The target is holo-[acyl-carrier-protein] synthase: MTRPQPTAAGGGDGSGQGGSGGVGIRTGTDIVPTSRVNSLVRESGERFLETLLTAGEIEDCTTDRGISLDAVAARLAAKEAVFKTLHAPRSSLPWLSIEVRRTSGGWPEVELHGVARTLALEAGVAELSVSISHDGGFAIAVAVAAVRQ

The starting minibinder is: SDEEEEEAIDKLLDWLEKHGLVGEGAQFVGASDIREEQKKFLKENLKENPPLRKFFEEFKEKLKQQ

Structure prediction before any mutation:
Amino acid sequence: MTRPQPTAAGGGDGSGQGGSGGVGIRTGTDIVPTSRVNSLVRESGERFLETLLTAGEIEDCTTDRGISLDAVAARLAAKEAVFKTLHAPRSSLPWLSIEVRRTSGGWPEVELHGVARTLALEAGVAELSVSISHDGGFAIAVAVAAVRQ
Amino acid sequence: SDEEEEEAIDKLLDWLEKHGLVGEGAQFVGASDIREEQKKFLKENLKENPPLRKFFEEFKEKLKQQ
């Protein structure tokens, strides 16, 4: 939307501001130490993770030896990375509204629900992708958003 | 009471900040308004996050034991 400007001369056909039909790119990154997840679980119990992860995400993080805190840290990093692409002024991440599931092929995919979906629509986010990795007691995530301008 | 509830919200927000669970958001209103927006958002999250509501009820009980 261009703002019209009056001209003193008058009478010319002014062209509007060019192009808001393109696609911009936003990125977000985050690093989460697994020790932070361990501390959360020690202090508040494993069930506290239900406030941060959907049932499906917990399933994706669970092995035959129990829940993998590295996998949990990776999801927390992914959710924060995604949140940064939304440019929202939020005090508490809408953790359950940003869902990061493991596909049958093994890669993560992001699904936005509730308030996160609304934020993405308001920001013009058309597509979101996330990549995650963990090593050495840290999880990292990178999110990439395609944004209609 | 409403005052006890508001105090508990403040303390829950402090707890979340301590544990790195407050989002970094790209934009804030002026510094004096940030805390109120954070509390407003937390209250909305409590409405939409049943596990967090359950955690909050337990959190309030722990505060009474102090």
């Amino acid at each position: 939307m261009t703002r019209p400007q009056p001209t003193a001369a008058g009478g010319g056909d002014g062209s509007g501001q060019g192009g808001s039909g393109g696609v911009g790119i936003r990125t977000g990154t985050d690093i989460v130490p697994t020790s932070r997840v361990n501390s959360l679980v020690r202090e508040s119990g494993e069930r506290f993770l239900e406030t941060l992860l959907t049932a499906g995400e917990i399933e994706d993080c669970t092995t035959d030896r129990g829940i993998s805190l590295d996998a949990v840290a990776a999801r927390l990093a992914a959710k924060e990375a995604v949140f940064k692409t939304l440019h929202a002024p939020r005090s508490s991440l809408p953790w359950l509204s940003i869902e990061v599931r493991r596909t049958s092929g093994g890669w993560p995919e992001v699904e936005l629900h509730g308030v996160a979906r609304t934020l993405a629509l308001e920001a013009g986010v058309a597509e979101l992708s996330v990549s995650i990795s963990h090593d050495g007691g840290f999880a990292i995530a990178v999110a990439v958003a395609a944004v209609r301008q | 009471s409403d005052e006890e509830e508001e105090e508990a919200i403040d303390k829950l927000l402090d707890w979340l900040e301590k544990h790195g669970l407050v989002g970094e958001g790209a934009q804030f209103v002026g510094a004096s308004d940030i805390r109120e927006e954070q509390k407003k958002f937390l209250k909305e999250n409590l409405k939409e996050n049943p596990p967090l509501r359950k955690f909050f009820e337990e959190f309030k009980e722990k505060l009474k034991q102090q």

All structures and binding effects described here come from computer prediction, not from experiment.

## Candidate 1

Q: How does predicted binding shift, if at all, with the binder mutations W15→I and F41→Y?

A: It shifts sharply upward. In helix 1, W15 touches target L40, S44 and F48 and hydrogen-bonds to E43; the smaller isoleucine keeps only F48. In helix 2, F41 lies against target R90 and S92, whereas tyrosine hydrogen-bonds to the S92 backbone and reaches P94 and V115. The binder also repositions, bringing its L12 and L16 onto target F48. Either mutation could be responsible, and both carry forward in the incumbent, the best design so far.

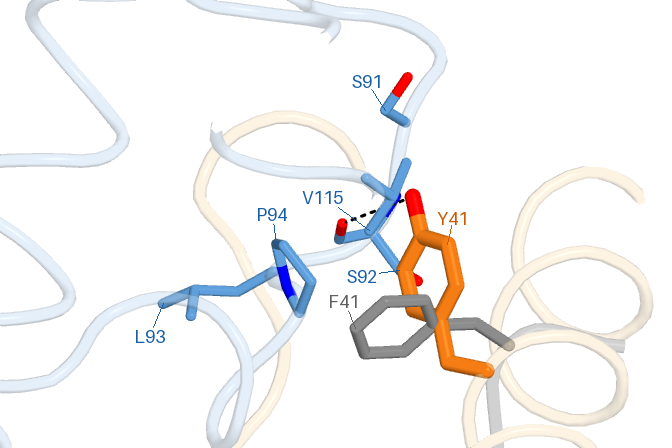
F41→Y near target S92, P94 and V115, with the old side chain gray, the new one orange and target residues blue. Throughout, dashed lines are the polar contacts of just the one model drawn; the text goes by what most predictions agree on, which may be fewer bonds.

## Candidate 2

Q: Quick check on L21→A with F59→Y: predicted gain, loss, or wash?

A: A large loss. The binder's loop residue L21 rests against target R36 and L40, and F59 in helix 3 meets target F48. The candidate cannot be placed reliably. Alanine may remove needed packing, or tyrosine's hydroxyl may suit a nonpolar contact poorly.

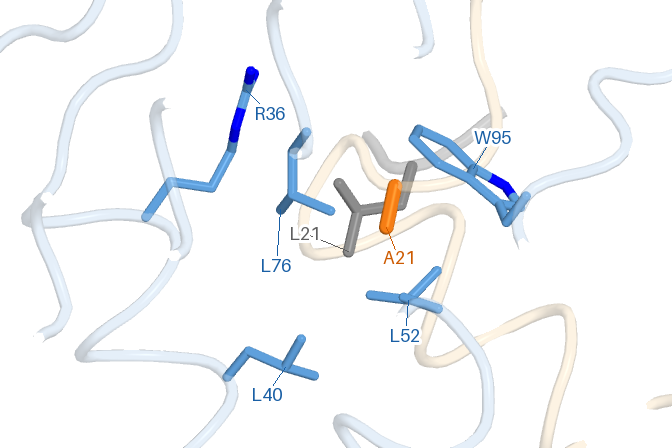
L21→A among target R36, L40, L52 and W95.

## Candidate 3

Q: Where does H19→E with F55→E stand against the incumbent in predicted binding?

A: Far behind. Binder H19 hydrogen-bonds to target E43, while binder F55 covers target R47, F48 and T51. No dependable complex emerges, plausibly because one glutamate faces another acid and the other replaces aromatic packing with charge.

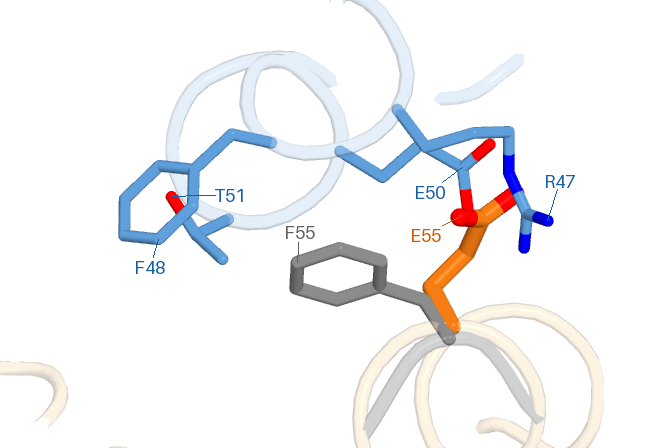
F55→E beside target R47, F48 and T51.

## Candidate 4

Q: Which way, if any, does A26→P move modelled binding?

A: Steeply downward. Neither residue at this loop position holds a steady target contact, although binder E24 loses its salt bridge to target K84. Proline restricts the backbone, so it may distort the loop.

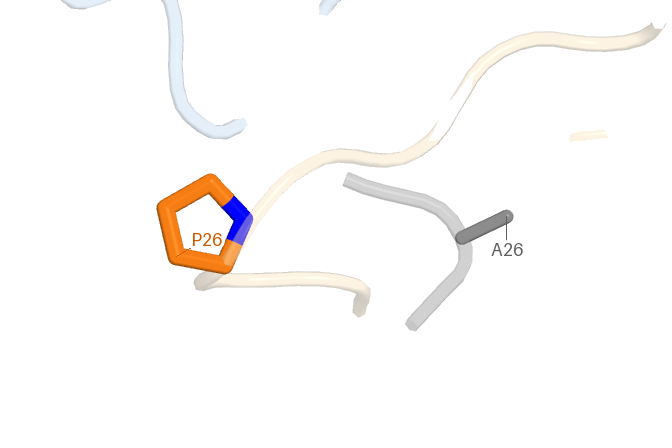
A26→P in the binder.

## Candidate 5

Q: Is G23→N a computed gain, loss, or wash?

A: A loss. This loop glycine only grazes target E80 and L93. Asparagine meets target F83, S92 and L93 and hydrogen-bonds to the S91 backbone. The added contacts do not explain the decline; perhaps the loop needs glycine's flexibility.

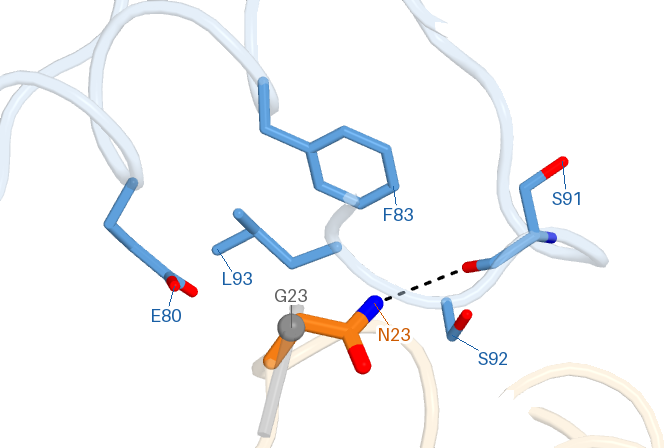
G23→N near target F83, S91, S92 and L93.

## Candidate 6

Q: Where does the prediction put L52→M relative to the incumbent?

A: Behind it. Binder L52, in helix 3, sits against target E50 and T51, and methionine retains only T51. The binder's L21 also loses its backbone hydrogen bond to target W95. Branched leucine may fit this surface better.

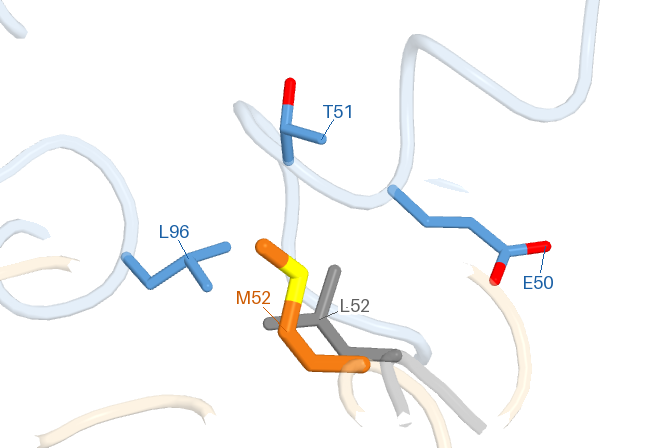
Binder L52→M beside target E50, T51 and L96.

## Candidate 7

Q: How is binding expected to shift with E24→W?

A: Downward. The loop's glutamate forms a salt bridge with target K84. Tryptophan instead leans on target E80 and K84, with a backbone hydrogen bond to E80. Its bulky ring may be a poor match for these charged neighbors.

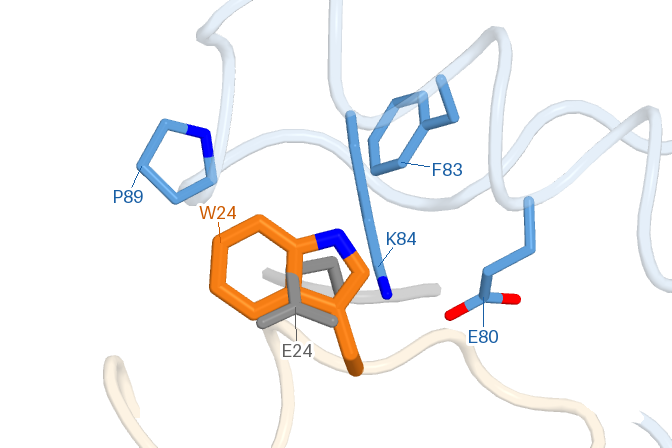
E24→W near target E80 and K84.

## Candidate 8

Q: K18→L with Y41→R: predicted gain, loss, or wash?

A: A heavy loss. Binder K18 pairs with target E43, and binder Y41 nestles against target S92, P94 and V115. Leucine cannot form that salt bridge, and arginine brings charge to a partly nonpolar patch. Either could explain why the model finds no convincing placement.

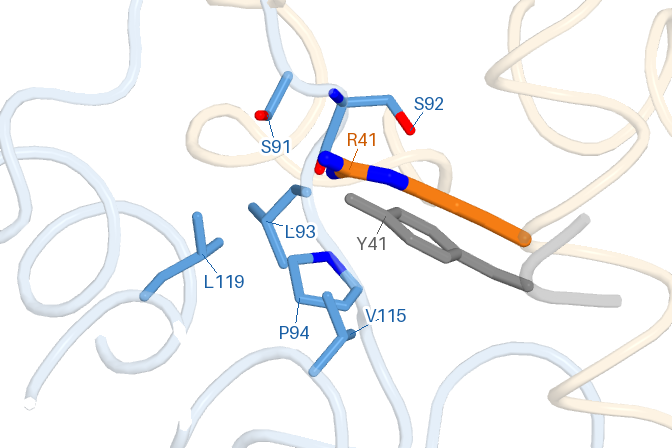
Y41→R near target S92, P94 and V115.

## Candidate 9

Q: How does Q38→S with F55→D compare with the incumbent in modelled binding?

A: It falls far behind. Binder Q38 touches target S92, and binder F55 lies across target R47, F48 and T51. The new arrangement is uncertain. Both candidates with an acid at position 55 fare badly, suggesting the ring matters, though neither tests it alone.

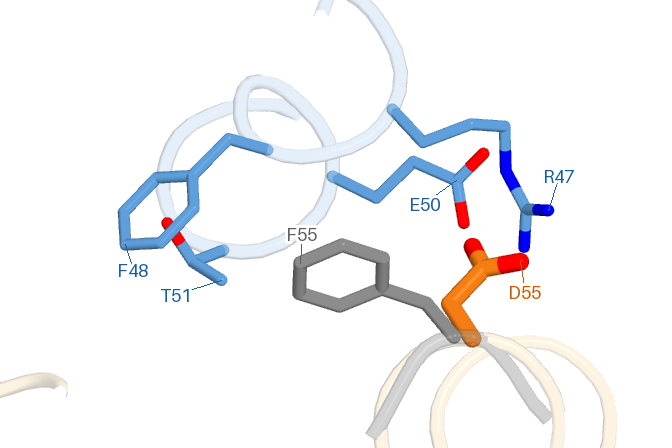
F55→D beside target R47, F48 and T51.

## Candidate 10

Q: Does E24→A shift predicted binding?

A: Not appreciably, so the incumbent stays. Alanine gives up the salt bridge to target K84, but touches target F83 and K84 and makes a backbone hydrogen bond to E80. The bridge therefore seems dispensable, and its loss is an unlikely explanation for the A26→P and E24→W results.

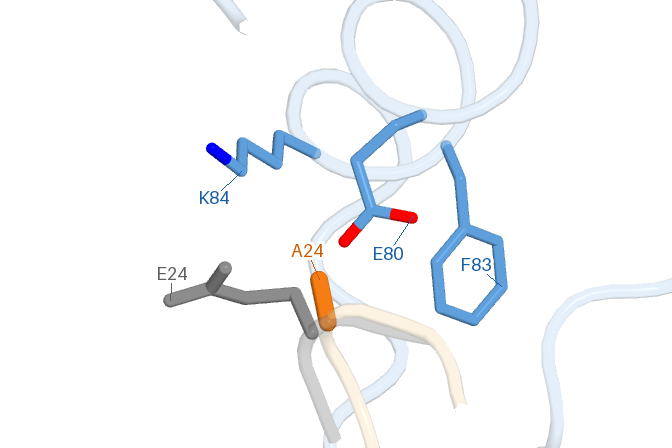
E24→A near target E80, F83 and K84.

## Candidate 11

Q: Does the model call E37→H with L52→W a gain, loss, or wash?

A: A loss. In helix 2, E37 only brushes target R90 and S92, while histidine hydrogen-bonds to the R90 backbone. At binder position 52, tryptophan keeps target T51 and trades E50 for L96. Binder L16, N45 and F55 all lose contacts, so the large ring may be displacing neighbors.

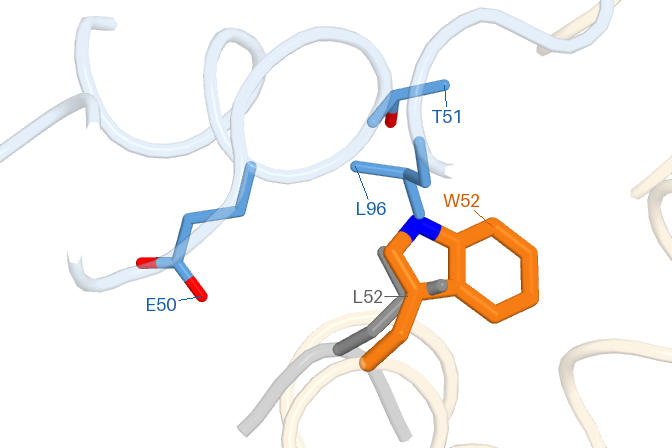
Binder L52→W beside target E50, T51 and L96.

## Candidate 12

Q: Where does L12→K stand in computed binding?

A: Far behind the incumbent. In helix 1, L12 presses against target F48 and T51; with lysine, no trustworthy complex appears. Burying a charge against that aromatic ring is probably costly.

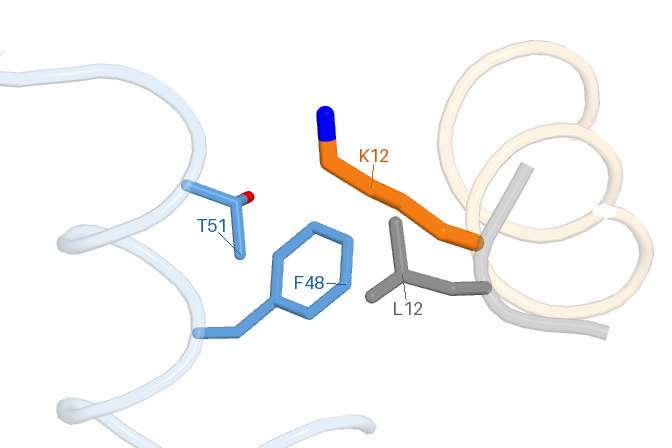
L12→K beside target F48 and T51.

## Candidate 13

Q: How does predicted binding respond to I15→W with L21→F?

A: It drops sharply. Binder I15 contacts target F48, and binder L21 fits against target R36 and L40. Enlarging both leaves the binder without a reliable position, perhaps through crowding. The starting design accommodates W15, so tryptophan cannot simply be assumed to be the cause.

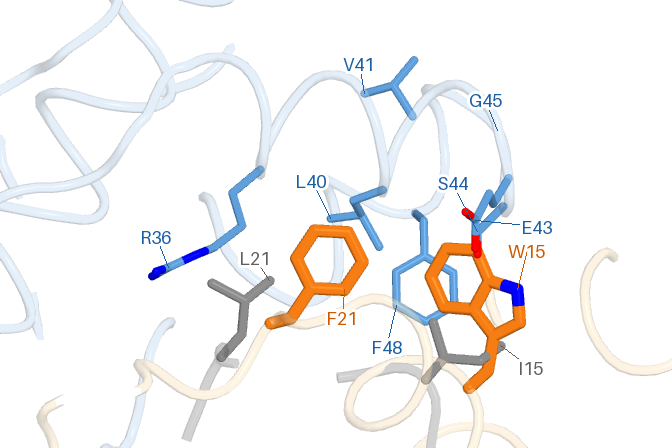
I15→W and L21→F near target R36, L40, E43 and F48.

## Candidate 14

Q: Quick check on D2→E with F28→G: modelled gain, loss, or wash?

A: A gain, and both mutations join the incumbent. Neither position steadily contacts the target, before or after. Elsewhere, binder H19 gains a hydrogen bond to target S39, binder L21 reaches target L52, and binder V22 makes a backbone hydrogen bond to target W95. Glycine may let the loop settle differently, but its effect is not separated from the helix 1 mutation.

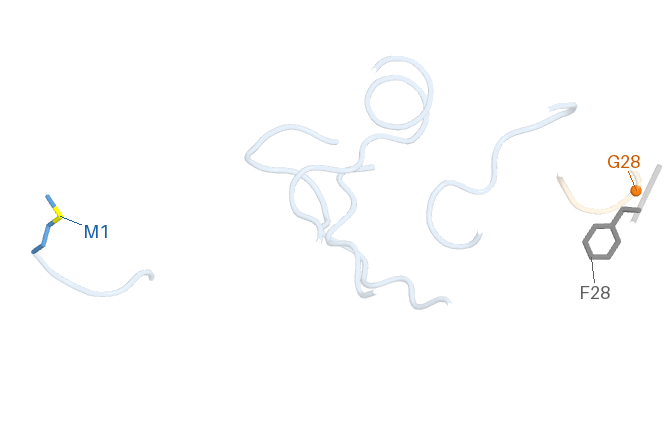
F28→G with target M1.

## Candidate 15

Q: Where is G20→T with Q38→F predicted to stand against the new incumbent?

A: Far behind. The loop's G20 skims target R36, while binder Q38 now hydrogen-bonds to target S92 and the L93 backbone. The candidate has no clear docking arrangement. Phenylalanine's side chain cannot supply those bonds, and threonine may strain the loop.

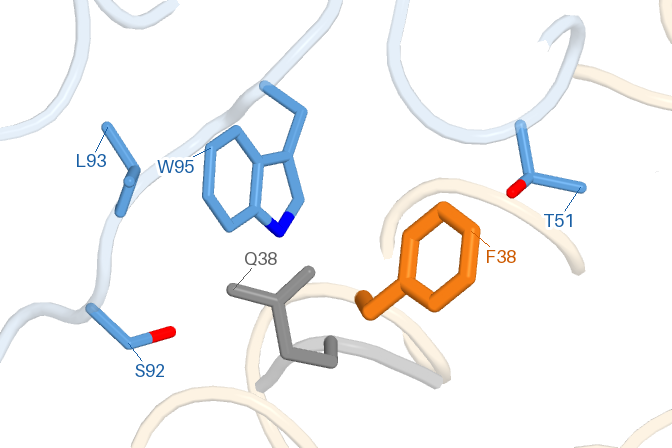
Q38→F near target S92, L93 and W95.

## Candidate 16

Q: With G28 now in the loop, how does A26→P shift computed binding?

A: Far downward again. Here binder A26 touches target P89 and pairs backbone to backbone with target S91. Proline loses both contacts, and those just gained by binder H19, L21 and V22 disappear. Its cost in both backgrounds suggests an unfavorable loop shape.

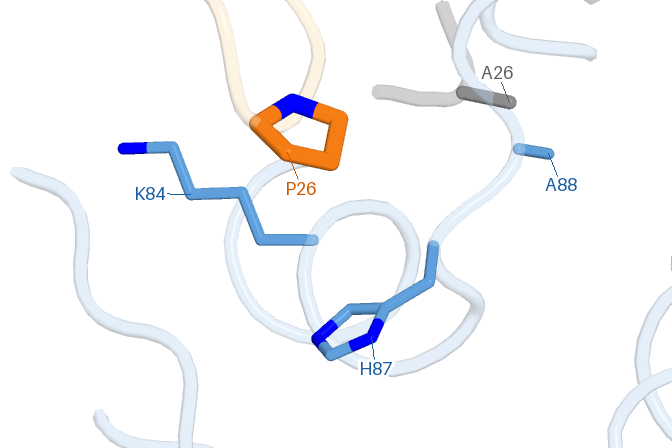
A26→P near target K84, H87 and A88.

## Candidate 17

Q: L12→M: expected gain, loss, or wash?

A: A gain, and M12 carries forward. Methionine touches target F48 and T51 just as leucine does, while binder F55 loses its contact with T51. These contacts do not explain the improvement, though a flexible, uncharged chain may fit more comfortably.

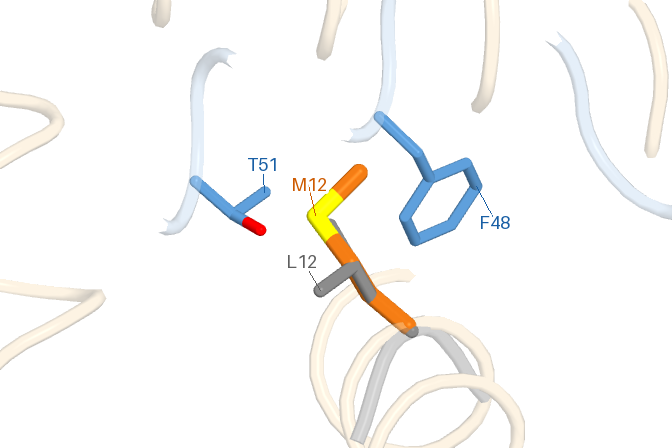
L12→M beside target F48 and T51.

## Candidate 18

Q: Where does V22→D with E24→K stand in predicted binding?

A: About level with the incumbent, which stays. Aspartate loses V22's backbone hydrogen bond to target W95. Lysine removes E24's like-charge encounter with target E80, but also its backbone bond to target L93, and finds no steady partner. New loop contacts, including binder A26 against target E80 and K84, may compensate.

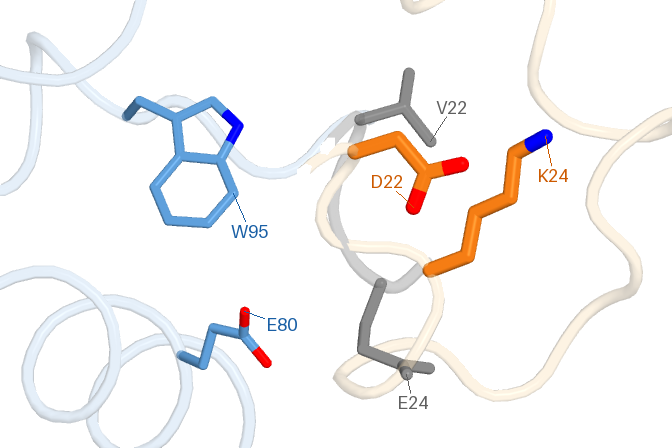
V22→D and E24→K near target E80 and W95.

## What the predictions favor

The best design carries D2→E, L12→M, W15→I, F28→G and F41→Y, and is predicted to bind far better than the start: SEEEEEEAIDKMLDILEKHGLVGEGAQGVGASDIREEQKKYLKENLKENPPLRKFFEEFKEKLKQQ

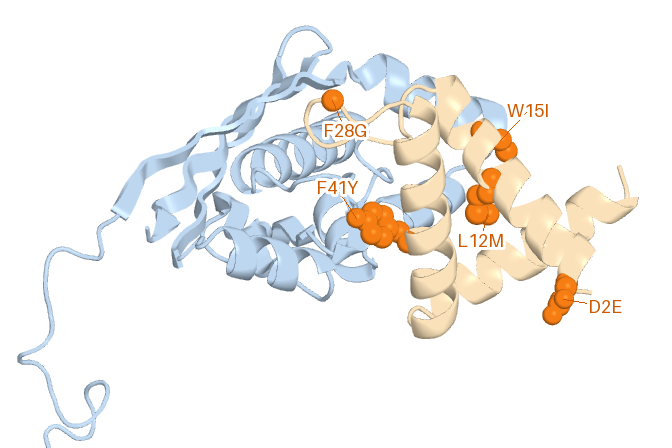
The final complex, with the target pale blue, the binder pale orange and mutated side chains as orange spheres.

The predictions favor nonpolar side chains around target F48, supplied by binder M12, I15, L16, F55 and F59. Leucines at binder positions 21 and 52 extend the packing to target L40 and T51, respectively. Alongside these, binder H19 hydrogen-bonds to target S39, and binder K18 and E58 form salt bridges with target E43 and R47.

The target's P89–P94 loop appears to want hydrogen-bond partners: binder Q38, aromatic Y41, and the backbone of a glycine-rich binder loop that keeps G23 and A26. Binder position 24 needs no particular charge.

The clearest things to avoid in the binder are lysine at 12 and proline at 26, followed by asparagine at 23, tryptophan at 24 and methionine at 52. Paired mutations also caution, less conclusively, against acids at 55, resizing L21, and replacing Q38 or Y41.